A binder for this dehydrogenase from Clostridiales Family XVII. Incertae Sedis faces a surface of mixed chemistry. Proline, leucine and valine offer nonpolar patches, while nearby glutamines and glutamate need hydrogen-bonding partners to replace any water they lose. The problem is to match both kinds of surface while fitting the shape of the target's helices.

Target sequence (possibly one domain of the protein): MIAIARLADEARAEQMGQLFQTLLGLPPEQQREQMQALIGQMAEQATDAEYLALCRTNMTLAAQLPEPVLQGFLDLRRQAVAALPAAWQERDQRLLMEAFRTLPESVQAPIGRVMGL

Starting minibinder, 73 residues: YTKETALRAMREHKDLLKRKRKKASGSKQPKFKSIIDKTEALIKETEAADPNPEDVNNFLNRLGVLAVEGIQV

The two are predicted to dock like this:
Amino acid sequence: MIAIARLADEARAEQMGQLFQTLLGLPPEQQREQMQALIGQMAEQATDAEYLALCRTNMTLAAQLPEPVLQGFLDLRRQAVAALPAAWQERDQRLLMEAFRTLPESVQAPIGRVMGL
Amino acid sequence: YTKETALRAMREHKDLLKRKRKKASGSKQPKFKSIIDKTEALIKETEAADPNPEDVNNFLNRLGVLAVEGIQV
């Protein structure tokens, strides 16, 4: 995960897209377990800059998903984060919102509708 | 989510893929066609089903995979 954060924007998006496809192909319990492991690695090992790069890329991809698919993905992510230590949850909430604020309306609008922001 | 909600999302996504294909370079057109054909097959499978809520979620996950494939073209 951290090595993906250090790639140039286009290469990072390519690798993240492949990761999305692999994740969505797993049974639901395995989807949650993998999401939790990936976010936990970010929260433990990533710098804020690396964390923000991953969040920006992730939101840009997710915003292009059909709305019911996006809703399911965000619900899954919320469940995965809830299983992490409180300090990591707080870090995730802060950096997610910071990344969200930097993204264009075409990304913010779909995510905001689903999240009720 | 209901069967009708899933079918609506699938049909909207198929239409989006068709628009992307029209604007795409010649080398990308077969890739979009492949995903469109898979999306149409998914629509037909979903139409024929009498899905419970878990089945609807599984159909939506499969749509999600196709959506990401389309982004990656």

All structures and effects here are computed by modelling the interface, and none has been confirmed by experiment. Each design makes one substitution in the binder and is compared with the parent, the best design up to that point.

## Design 1

What does A to D at position 67, in the binder's third helix, do?

Predicted affinity falls sharply. A67 rests against the target's P66, whereas aspartate yields no reliable model of the complex. A larger, charged group probably fits badly against the proline ring, though there are no trustworthy new contacts to check.

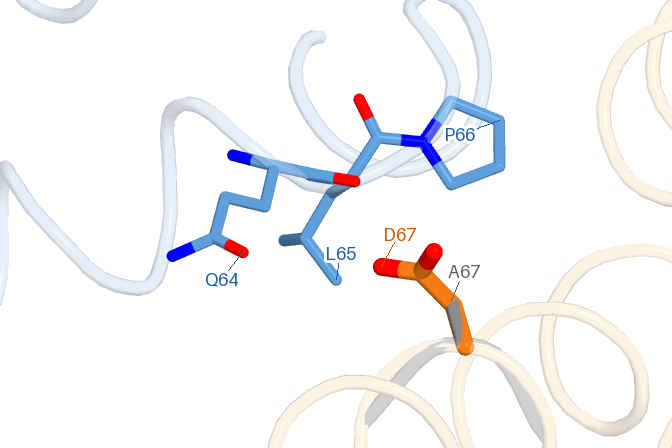
A to D at position 67 near target Q64, L65 and P66, with the old side chain gray, the new one orange and target residues blue. Here and below, any dashes link polar atoms that lie close in one sampled model; only those that persist from model to model count as bonds in the text.

## Design 2

How does N to S at position 61, in the same helix, compare?

The modelled interface improves, and this design becomes the parent. Both asparagine and serine only graze the target's L24 and Q31, so the contacts do not explain the gain. A shorter polar side chain may simply be easier to accommodate.

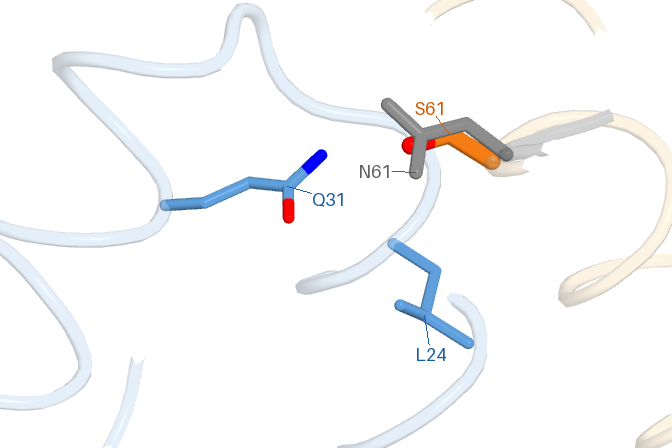
N to S at position 61, with target L24 and Q31.

## Design 3

What follows from E to G at position 69 in the third helix?

Predicted affinity decreases greatly. E69 only brushes the target's Q21. Glycine makes a backbone hydrogen bond to it, but the binder shifts. Binder T5, S61 and R62 find new contacts, while A9 leaves target P68, and H13 and L63 leave target P66. Glycine's flexibility may unsettle the helix, and the new contacts apparently do not compensate.

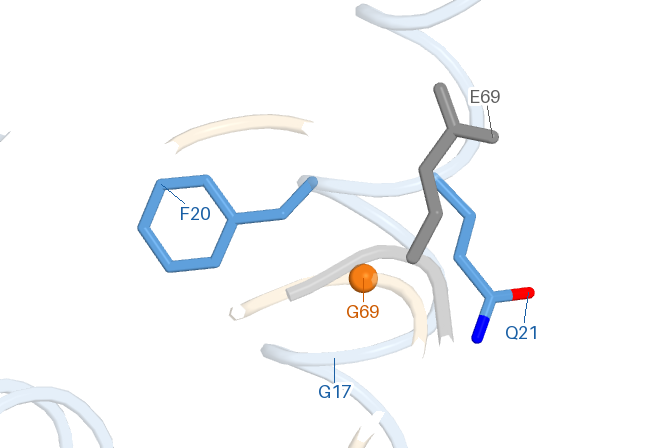
E to G at position 69, with the old binder laid onto the new pose and target G17, F20 and Q21 drawn.

## Design 4

Near the end of that helix, what is the effect of Q to Y at position 72?

This design is a poorer predicted binder. Q72 lies against target G17 and hydrogen-bonds to E14, both backbone and side chain, and to Q21. Tyrosine instead bonds to the backbone of target A13 and lies across A13, E14, G17 and L61, while binder H13 loses P66. The broader packing seems a poor exchange for an amide that can both donate and accept hydrogen bonds.

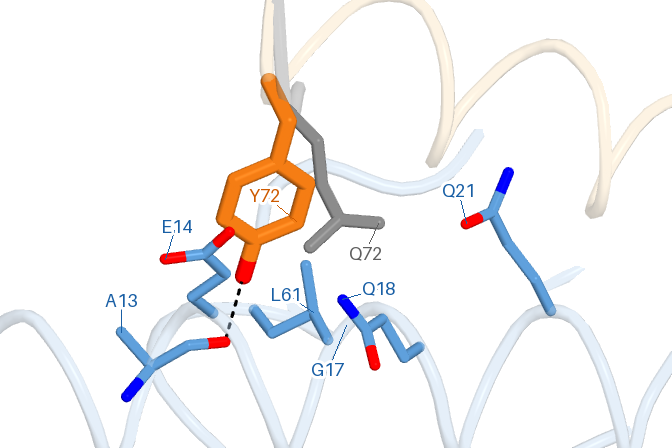
Q to Y at position 72, with target A13, E14, G17, Q18, Q21 and L61.

## Design 5

How does the complex respond to L to A at position 60 in the third helix?

The substitution is predicted to destabilize it severely. L60 covers the target's P68 and V69, while alanine hardly reaches V69. Binder I71 picks up target L61, and H13 loses P66. Removing leucine's branch likely leaves a nonpolar patch poorly covered.

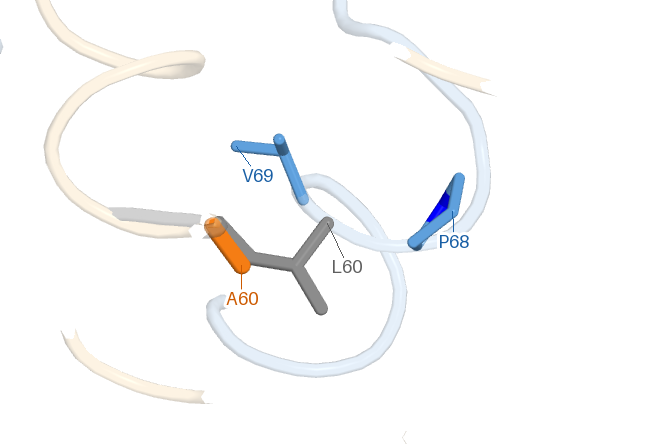
L to A at position 60, with target P68 and V69.

## Design 6

One turn along, what comes of L to S at position 63?

The modelled interface deteriorates badly. L63 nestles against target P66 and V69, but serine keeps only a faint touch on P66. A short, polar side chain presumably cannot replace leucine's hydrophobic packing.

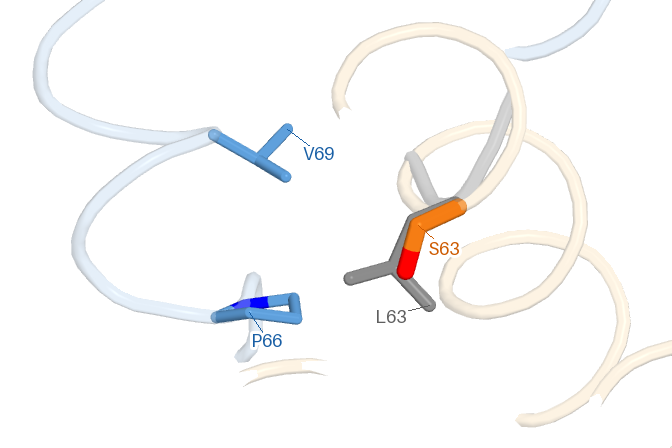
L to S at position 63, with target P66 and V69.

## Design 7

What about L to M at position 60?

Predicted affinity decreases. Leucine contacts target P68 and V69, and methionine here contacts only P68. Although similar in size and also nonpolar, methionine is unbranched and more flexible, which may make it a looser fit.

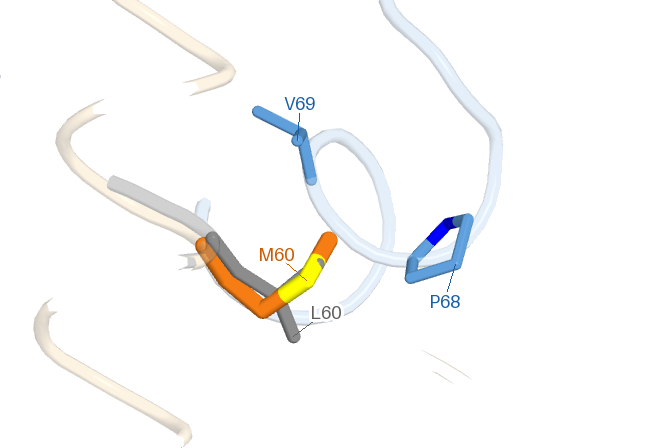
L to M at position 60, with target P68 and V69.

## Design 8

How does A to L at position 67 fare?

It makes a far poorer predicted binder. Alanine's contact with target P66 gives way to a complex that cannot be modelled with confidence. Since uncharged leucine fares as badly as aspartate, size is the likelier shared problem.

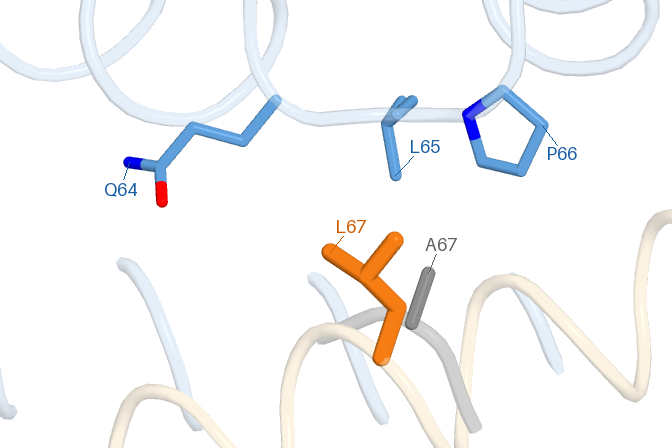
A to L at position 67, with target Q64, L65 and P66.

## Design 9

What happens with I to Y at position 71, late in the third helix?

Predicted affinity stays about the same, and the parent is kept. I71 leans on target Q64, and tyrosine reaches L61 as well. Binder V65 gains target Q21, while H13 loses P66. The position seems to have room for a ring without profiting from it.

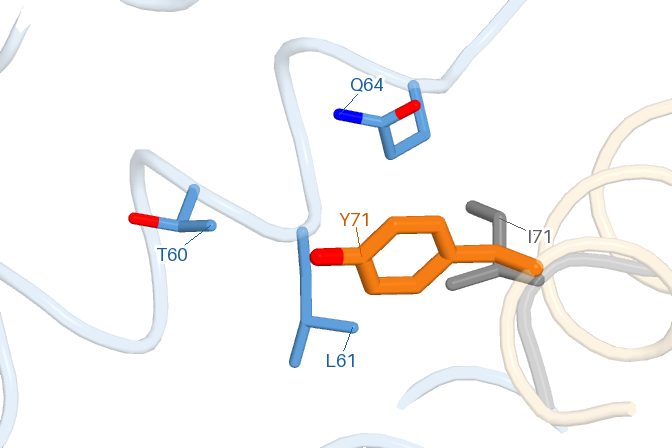
I to Y at position 71, with target T60, L61 and Q64.

## Design 10

In the binder's N-terminal loop, what does Y to H at position 1 do?

Predicted affinity rises, making this the new parent, with both H1 and S61. Tyrosine lies against target P68 and Q71. Histidine keeps the P68 contact and hydrogen-bonds to Q71, and binder I71 gains target L61. The imidazole plausibly suits this mixed spot, offering a ring to the proline and a nitrogen to the amide.

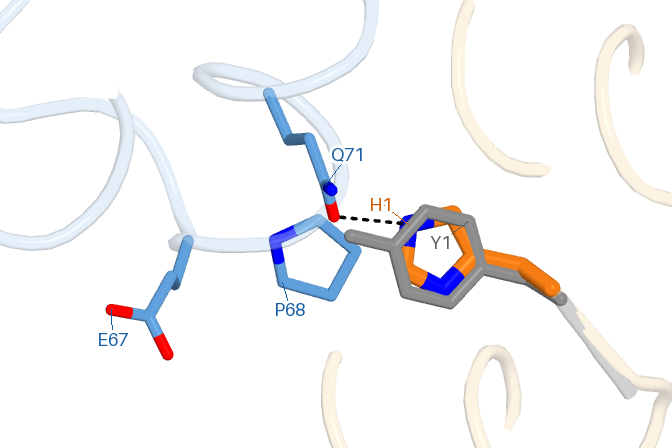
Y to H at position 1, with target E67, P68 and Q71.

## Design 11

What is the effect of H to N at position 13, in the first helix?

The modelled interface is essentially as good as before, and the parent stays. H13 sits against target P66, which asparagine only skims, while binder T5 gains target P68. Either the histidine contact contributes little or the new contact offsets its loss.

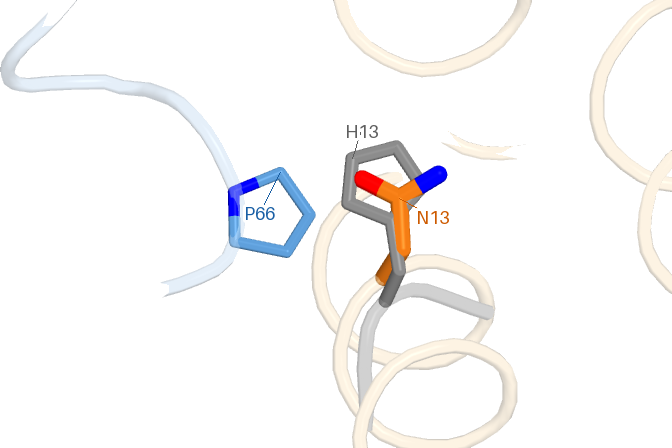
H to N at position 13, with target P66.

## Design 12

How does L to M at position 60 behave in the current parent?

Predicted affinity falls again. This time methionine retains both of leucine's partners, target P68 and V69, and binder Q72 gains a hydrogen bond to the backbone of target Q18. Lost contacts therefore cannot explain both methionine results, and leucine's branched shape may be what matters.

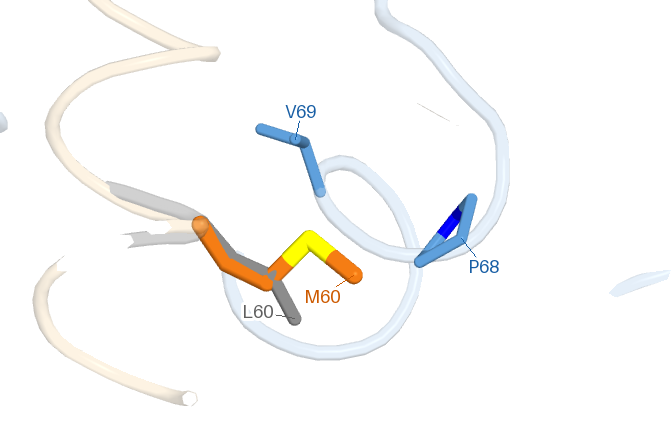
L to M at position 60, with target P68 and V69.

## Design 13

What does N to F at position 58, in the third helix, bring?

Predicted affinity hardly moves, so the substitution is not carried forward. N58 scarcely meets target P28, whereas phenylalanine packs against P27 and P28. Binder S61 bonds to the backbone of target L24, V65 gains Q21, and H13 loses P66. Aromatic rings often pair well with proline, but the added contact brings no net benefit here.

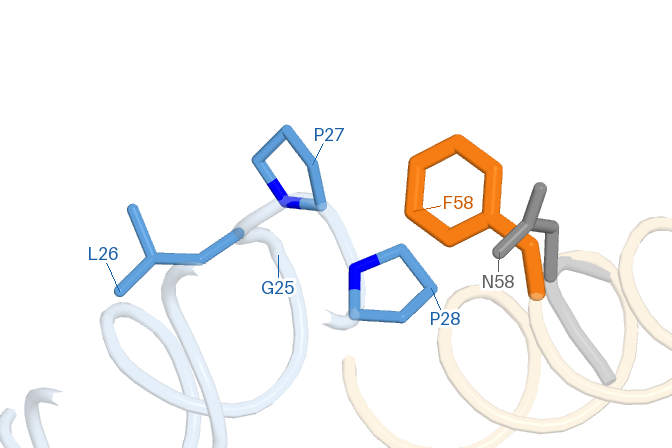
N to F at position 58, with target G25, L26, P27 and P28.

## Design 14

What follows from G to A at position 64, within the third helix?

The modelled interface deteriorates steeply. G64 lies just within reach of target L24, L65 and V69. Alanine presses on L24 and V69, but binder S61 loses the hydrogen bond to target Q31 that it makes in this parent, L63 loses V69, and V65 loses L24. The added methyl probably acts as a wedge, holding its neighbors off the target.

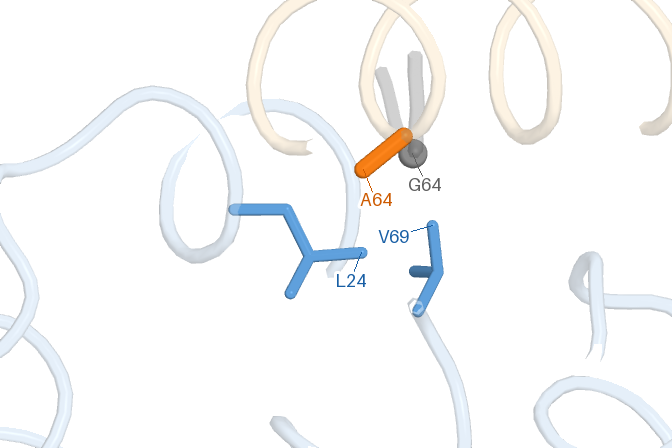
G to A at position 64, with target L24 and V69.

## Design 15

How does A to R at position 67 turn out?

It is predicted to destabilize the complex greatly. Alanine fits against target P66, but arginine gives no dependable binding arrangement. Negative, nonpolar and positive replacements all behave alike, which points to a shortage of space.

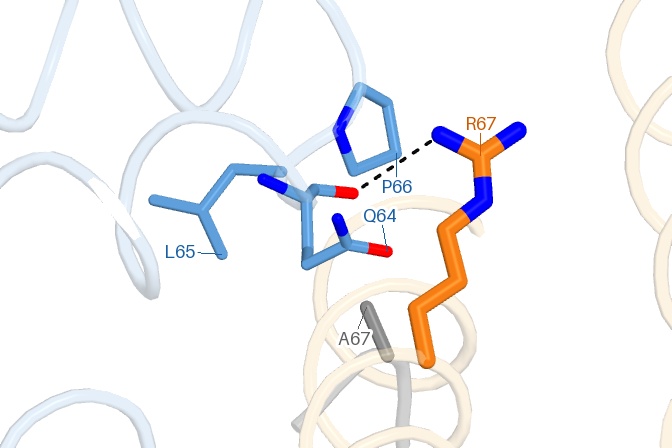
A to R at position 67, with target Q64, L65 and P66.

## Design 16

What happens with G to S at position 64?

Predicted affinity falls a long way. In place of glycine's light contacts, serine pushes against target V69. Binder K20 bonds to target Q64 and Q72 meets Q18, but the H1 bond to Q71, the S61 bond to Q31 and the L63 contact with V69 disappear. As with alanine, even a small side chain appears to obstruct close approach.

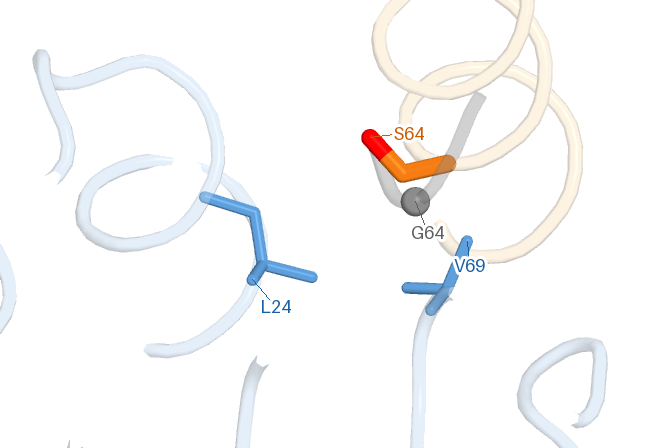
G to S at position 64, with target L24 and V69.

## Design 17

With H1 now present, what does A to L at position 67 do?

The design is again a much poorer predicted binder. Alanine's fit against target P66 is replaced by no credible docking at all, suggesting that the size limit holds in both parents.

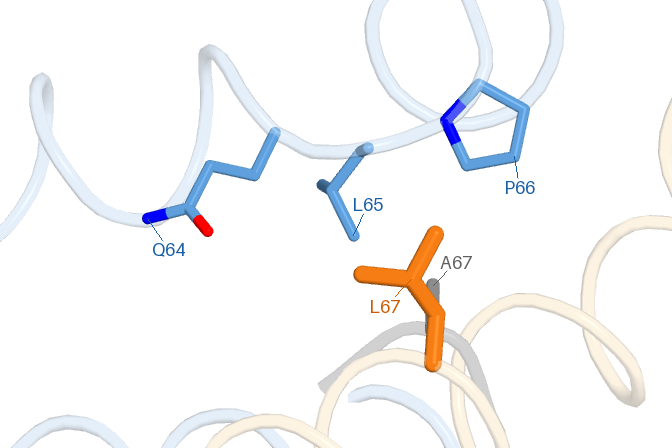
A to L at position 67, with target Q64, L65 and P66.

## Design 18

What is the result of I to V at position 71?

Predicted affinity is about level, and the parent is retained. Valine touches target L61 and Q64 just as isoleucine does. Together with the tyrosine result, this suggests a position tolerant of different sizes.

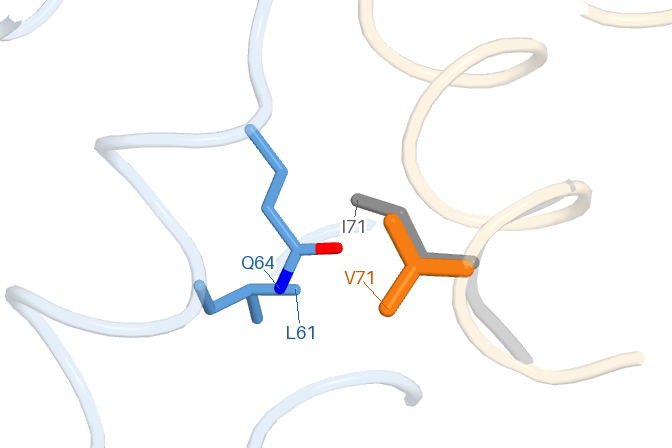
I to V at position 71, with target L61 and Q64.

## The resulting binder

The best overall is design 10, combining N to S at position 61 with Y to H at position 1. It is a far better predicted binder than the start, and its interface is modelled with confidence.

Final sequence: HTKETALRAMREHKDLLKRKRKKASGSKQPKFKSIIDKTEALIKETEAADPNPEDVNNFLSRLGVLAVEGIQV

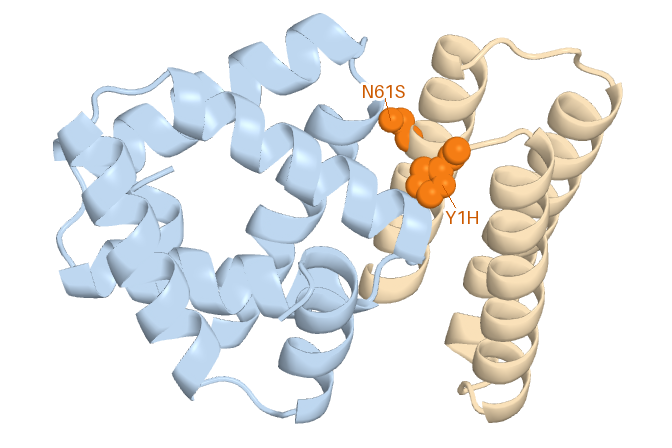
The whole final complex, with the target pale blue, the binder pale orange and side chains that differ from the start as orange spheres.

## What this target wants

The predictions favor a closely seated third helix, with leucines at binder positions 60 and 63 covering target P66, P68 and V69, glycine at 64, and alanine at 67. Binder V65 on target L24, V68 on G17, F20 and Q21, and A9 on P68 add packing, though these positions are untested.

Around this core, the models favor hydrogen-bonding side chains: H1 for target Q71, S61 for Q31, and Q72 for Q18, Q21 and the E14 backbone. Positions 13, 58 and 71 tolerate the replacements tried without gaining from them.

The predictions argue against adding bulk at 64 or 67, shrinking either leucine, and placing methionine at 60, glycine at 69 or tyrosine at 72. Throughout, they favor a close fit with well-placed polar groups over simply adding contact.